The target is the bacterial phage-like element PBSX protein XkdR: MRLSEAIKHLAVGAVDAESPVELLPAEVVSVSPVEIKLKENSKLIIPEDAIIIPKRMQSGGDDALEPGDRLMTAALTGGQSFFILDKV

The starting binder is an antibody Fv, numbered sequentially along each chain: VH: QVQLVESGGGVVRPGRSLRLSCAASGFTFSNHAMNWVRQAPGKGLEWVAYISHNGGLKYYRDSVKGRFTISRDDSKNTLYLQMNSLRTEDTAVYYCARGAEVRVGRIYFADQIDVWGLGTTVTVSS VL: DIVMTQSPLSLSVTPGEPASISCRSSQSLVDYFGENLLDWYLQKPGHSPQLLIYLASNRFSGVPDRFSGSGSGTEYTLKISRVEAEDVGVYYCMQSRSDEDTFGQGTKLEIK

All structures and binding effects here are computed estimates, untested by experiment.

What happens with N to R at position 54 of VH and E to Y at position 100 of VL? N54 hydrogen-bonds to target S30 and E35, while E100 grazes target K43.

Prediction: Stability is about the same, so the starting design remains the template. R54 trades the hydrogen bonds for a salt bridge to target E35 and contact with P33, perhaps an even exchange.

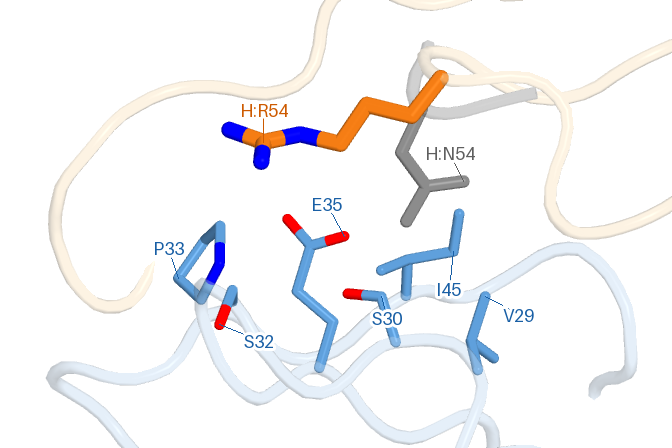
VH N to R at position 54, with the old side chain gray, the new one orange, and target residues including S30, P33 and E35 blue. Dashes in these pictures mark polar contacts in a single prediction; the text follows the consensus of the predictions, so the two can differ.

What about A to T at position 110 of VH, where alanine only brushes target K43 and L44?

Prediction: The mutation stabilizes the modeled complex and enters the template. T110 hydrogen-bonds to the backbone of target K43 through both backbone and side chain, which likely anchors the loop, although VH N54 loses its bond to target E35.

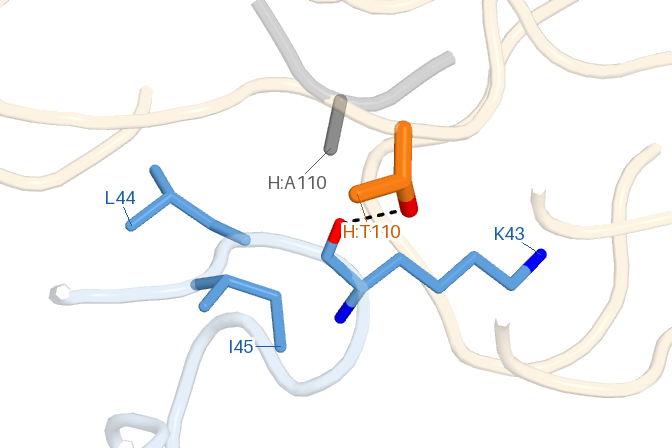
VH A to T at position 110, beside target K43, L44 and I45.

VH D111 salt-bridges target K43, and VL Y32 rests against target E22, L24 and A75. What follows from D to S at position 111 and Y to F at position 32?

Prediction: Little changes, and the template stays. The salt bridge goes, but F32 keeps the ring's contacts, suggesting that the hydroxyl is dispensable.

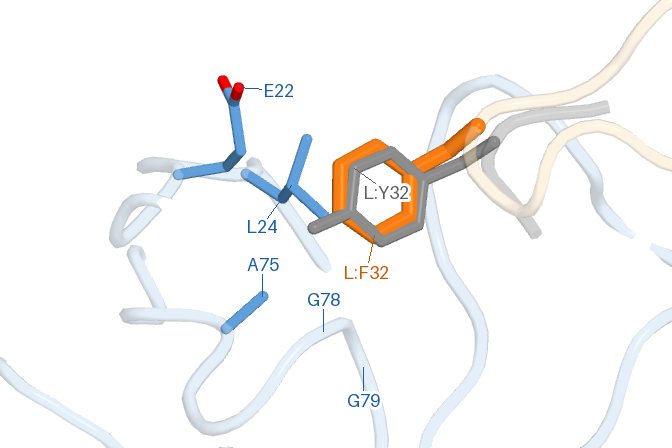
VL Y to F at position 32, near target E22, L24 and A75.

In VH, I107 touches target L44 and I46, while Y108 touches target P47 and pairs backbones with I45. How do I to V at position 107 and Y to I at position 108 fare?

Prediction: Together they are expected to stabilize the complex, and both are carried forward. The contacts persist, except that V107 misses target I46, so they do not explain the gain.

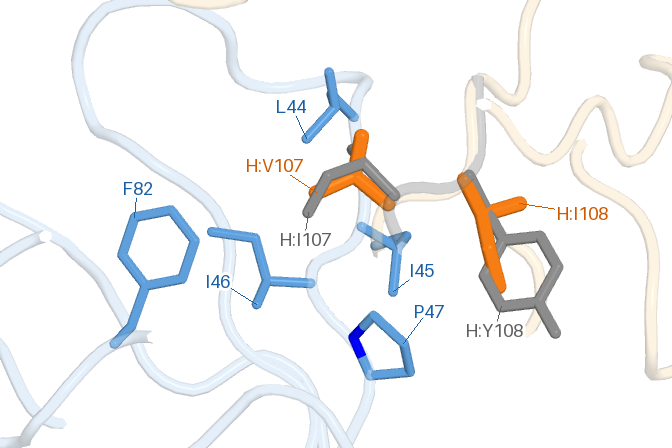
VH I to V at position 107 and Y to I at position 108, along target L44 through P47.

What if VL takes Y to R at position 32 and S to R at position 96? Y32 covers target E22, L24, A75 and G78, and S96 scarcely reaches target K43.

Prediction: Strong destabilization is expected, and the pair is dropped. R32 salt-bridges target E40 but keeps only L24 of its former partners, R96 finds no lasting contact, and VH D111 loses target K43. Added positive charge near that lysine may be unfavorable.

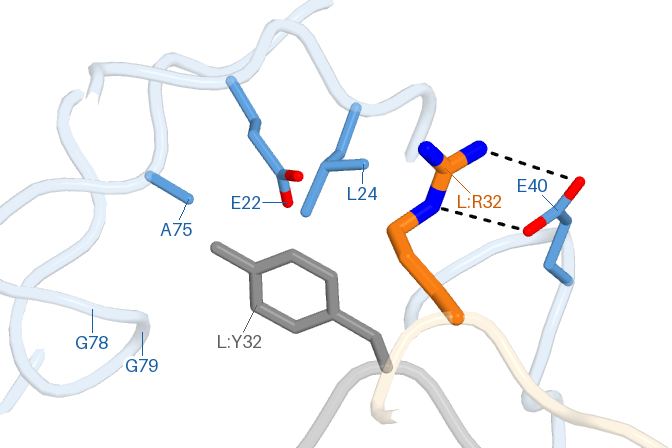
VL Y to R at position 32, near target E22, L24 and E40.

VH Y50 lies against target K43, and VH F109 against target L44. What comes of Y to Q at position 50 with F to W at position 109?

Prediction: This round greatly destabilizes the modeled complex. Q50 nearly loses target K43, and although W109 still meets L44, the backbone bond between VH I108 and target I45 disappears. Lost packing or added bulk could be responsible.

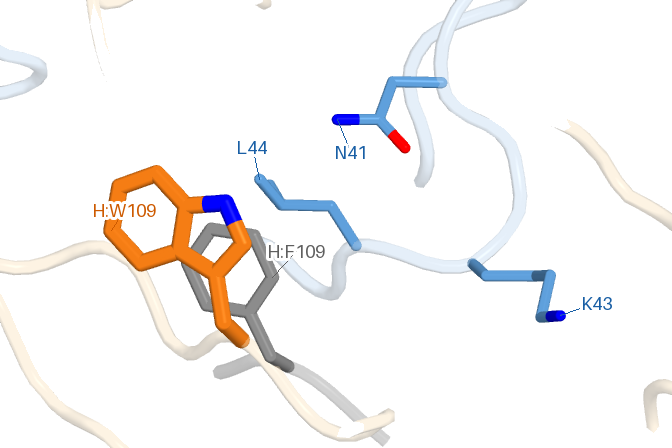
VH F to W at position 109, beside target K43 and L44.

And Y to F at position 50 of VH alone, changing that same ring beside target K43?

Prediction: Stability is essentially unchanged, as is the template. F50 still leans on the lysine, so the ring probably matters more than its hydroxyl.

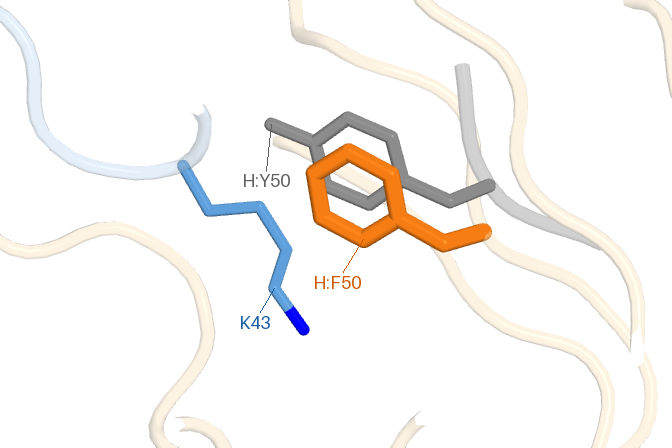
VH Y to F at position 50, beside target K43.

VL F33 sits among target L38, L44, G79 and F82. What does Y to F's reverse, F to Y at position 33, do here?

Prediction: The effect is roughly neutral, and F33 stays. Y33 hydrogen-bonds to the backbone of target G79 but loses L38 and F82, changes that may cancel.

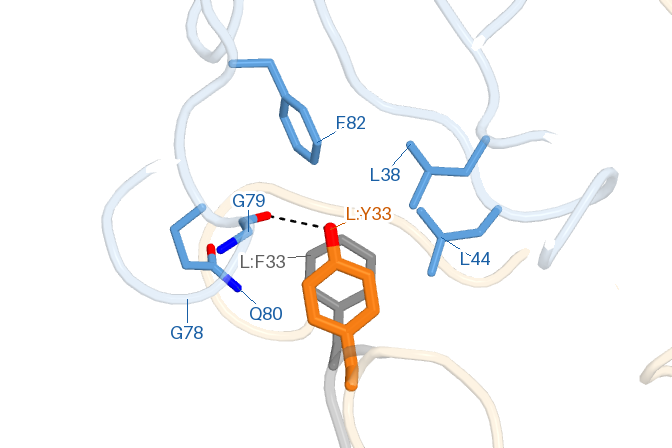
VL F to Y at position 33, among target L38, L44, G79 and F82.

How does VL respond to Y to F at position 32 with D to S at position 101? Y32 occupies the patch around target L24, and D101 salt-bridges target K43.

Prediction: The pair is predicted to destabilize the complex severely. S101 offers target K43 only a hydrogen bond, and VL S98 loses its bond to that lysine. Since F32 was tolerated earlier, the missing charge is the likelier cause, though it is never tested alone.

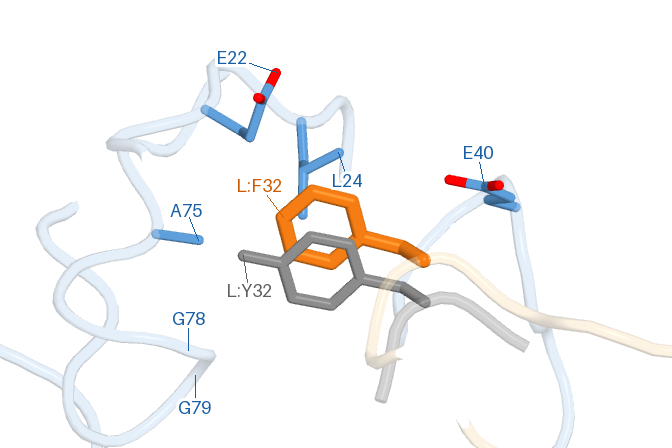
VL Y to F at position 32, near target E22, L24, A75 and G78.

What about D to T at position 31 of VL, where aspartate hydrogen-bonds to target N41?

Prediction: Modeled stability holds level, and the template is retained. T31 touches target L44 instead, apparently a comparable contribution.

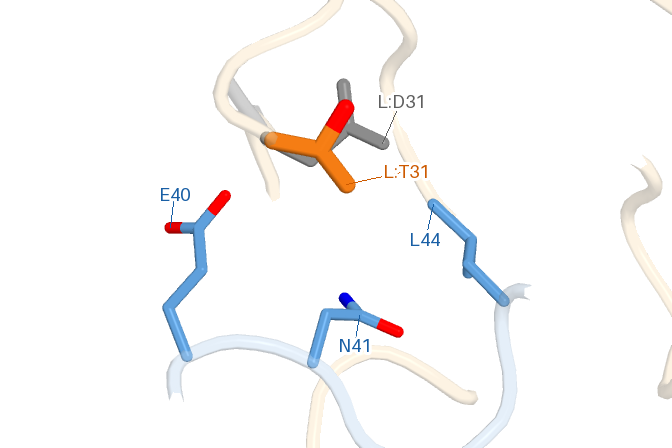
VL D to T at position 31, near target N41 and L44.

VH V107 contacts target L44. What should we expect from V to F at position 107?

Prediction: The mutation destabilizes the modeled complex. F107 additionally reaches target I46, G79, Q80 and F82, yet VH I108 loses target P47. The large ring may push its neighbor out of place.

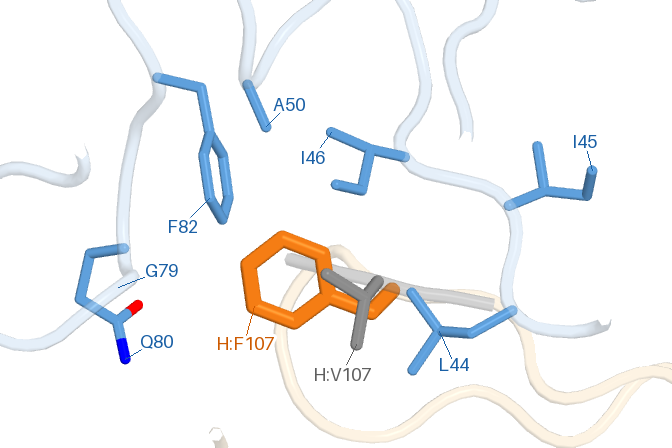
VH V to F at position 107, among target L44, I46, Q80 and F82.

VH R106 hydrogen-bonds to the backbone of target D49 and touches A50 and Q80. Where does R to G at position 106 lead?

Prediction: It is predicted to stabilize the complex and joins the template. G106 forms a backbone hydrogen bond with target G79, and VH I108 gains packing against target I45. Glycine's flexibility plausibly lets the loop settle closer.

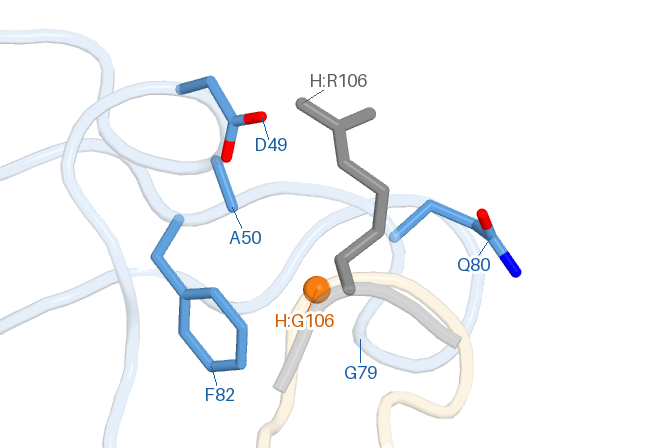
VH R to G at position 106, near target D49, G79 and Q80.

What if VH takes H to N at position 53 and I to Y at position 108? H53 hydrogen-bonds to target E35 and touches I45, while I108 lies along target I45 and P47.

Prediction: Destabilization is expected. N53 hardly reaches target E35, whereas Y108 keeps the isoleucine's contacts. Either mutation could contribute.

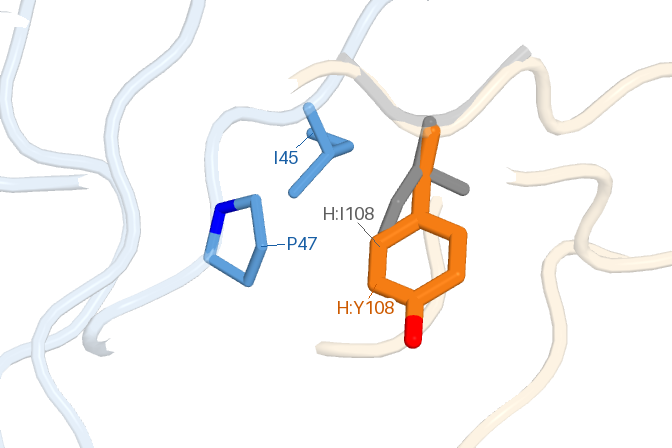
VH I to Y at position 108, beside target I45 and P47.

How does D to E at position 111 of VH play out, given the aspartate's salt bridge with target K43?

Prediction: It destabilizes the computed complex. The bridge survives, but VL S98 loses its backbone bond to the lysine. That bond also vanished in the neutral round with serine here, so glutamate's extra length may be the real difficulty.

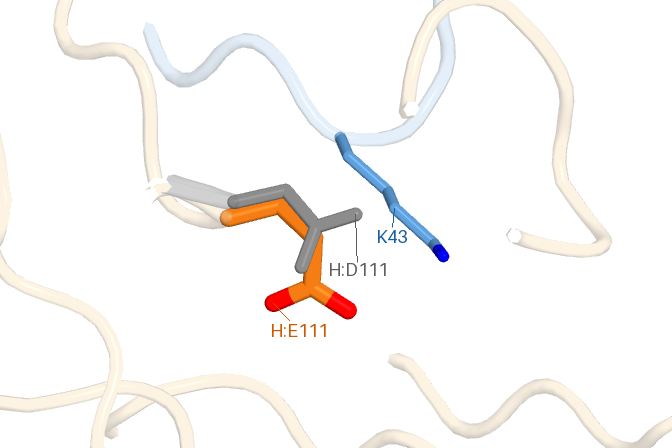
VH D to E at position 111, beside target K43.

VH Y50 flanks target K43, and the backbone of VL S98 hydrogen-bonds to it. What results from Y to W at position 50 and S to Q at position 98?

Prediction: The pair is expected to destabilize the complex and is set aside. W50 keeps contact, but Q98 loses the bond, possibly because larger side chains crowd the lysine.

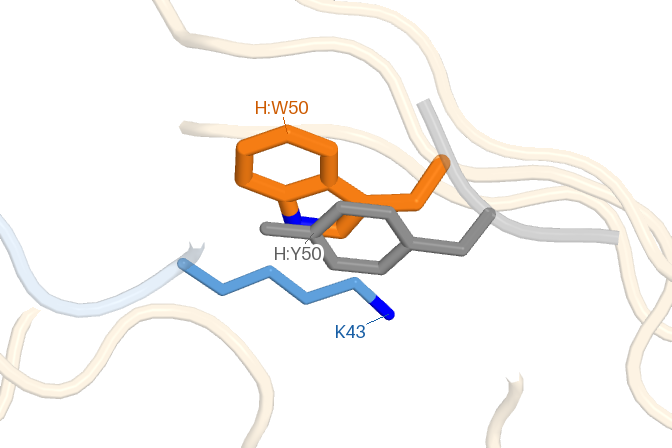
VH Y to W at position 50, beside target K43.

The best design carries VH G106, V107, I108 and T110, and is predicted, with a confidently modeled interface, to form a far more stable complex than the start: VH: QVQLVESGGGVVRPGRSLRLSCAASGFTFSNHAMNWVRQAPGKGLEWVAYISHNGGLKYYRDSVKGRFTISRDDSKNTLYLQMNSLRTEDTAVYYCARGAEVRVGGVIFTDQIDVWGLGTTVTVSS VL: DIVMTQSPLSLSVTPGEPASISCRSSQSLVDYFGENLLDWYLQKPGHSPQLLIYLASNRFSGVPDRFSGSGSGTEYTLKISRVEAEDVGVYYCMQSRSDEDTFGQGTKLEIK

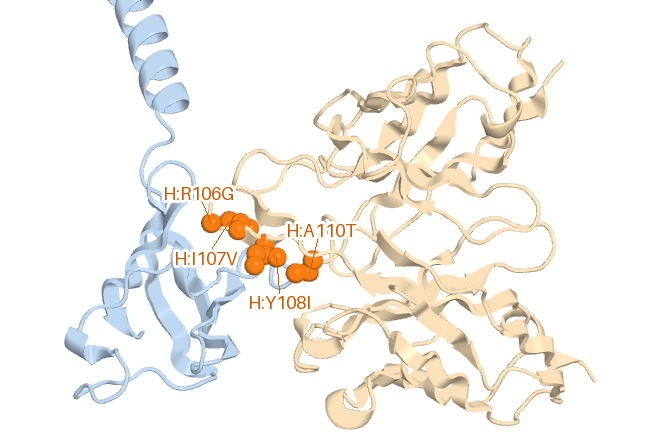
The final complex, with the target pale blue, the binder pale orange and the mutated side chains as orange spheres.

What, then, does this target want? The predictions favor a VH loop that hydrogen-bonds to the target backbone at K43, I45 and G79, with glycine at 106, compact branched hydrophobic residues at 107 and 108, and threonine at 110. They favor surrounding target K43 with tyrosine or phenylalanine at VH 50 and, probably, aspartate at VL 101, while aromatic rings at VL 32 and 33 cover target L24, L44 and F82. They disfavor extra bulk at VH 107, a longer acid at VH 111, and paired arginines at VL 32 and 96.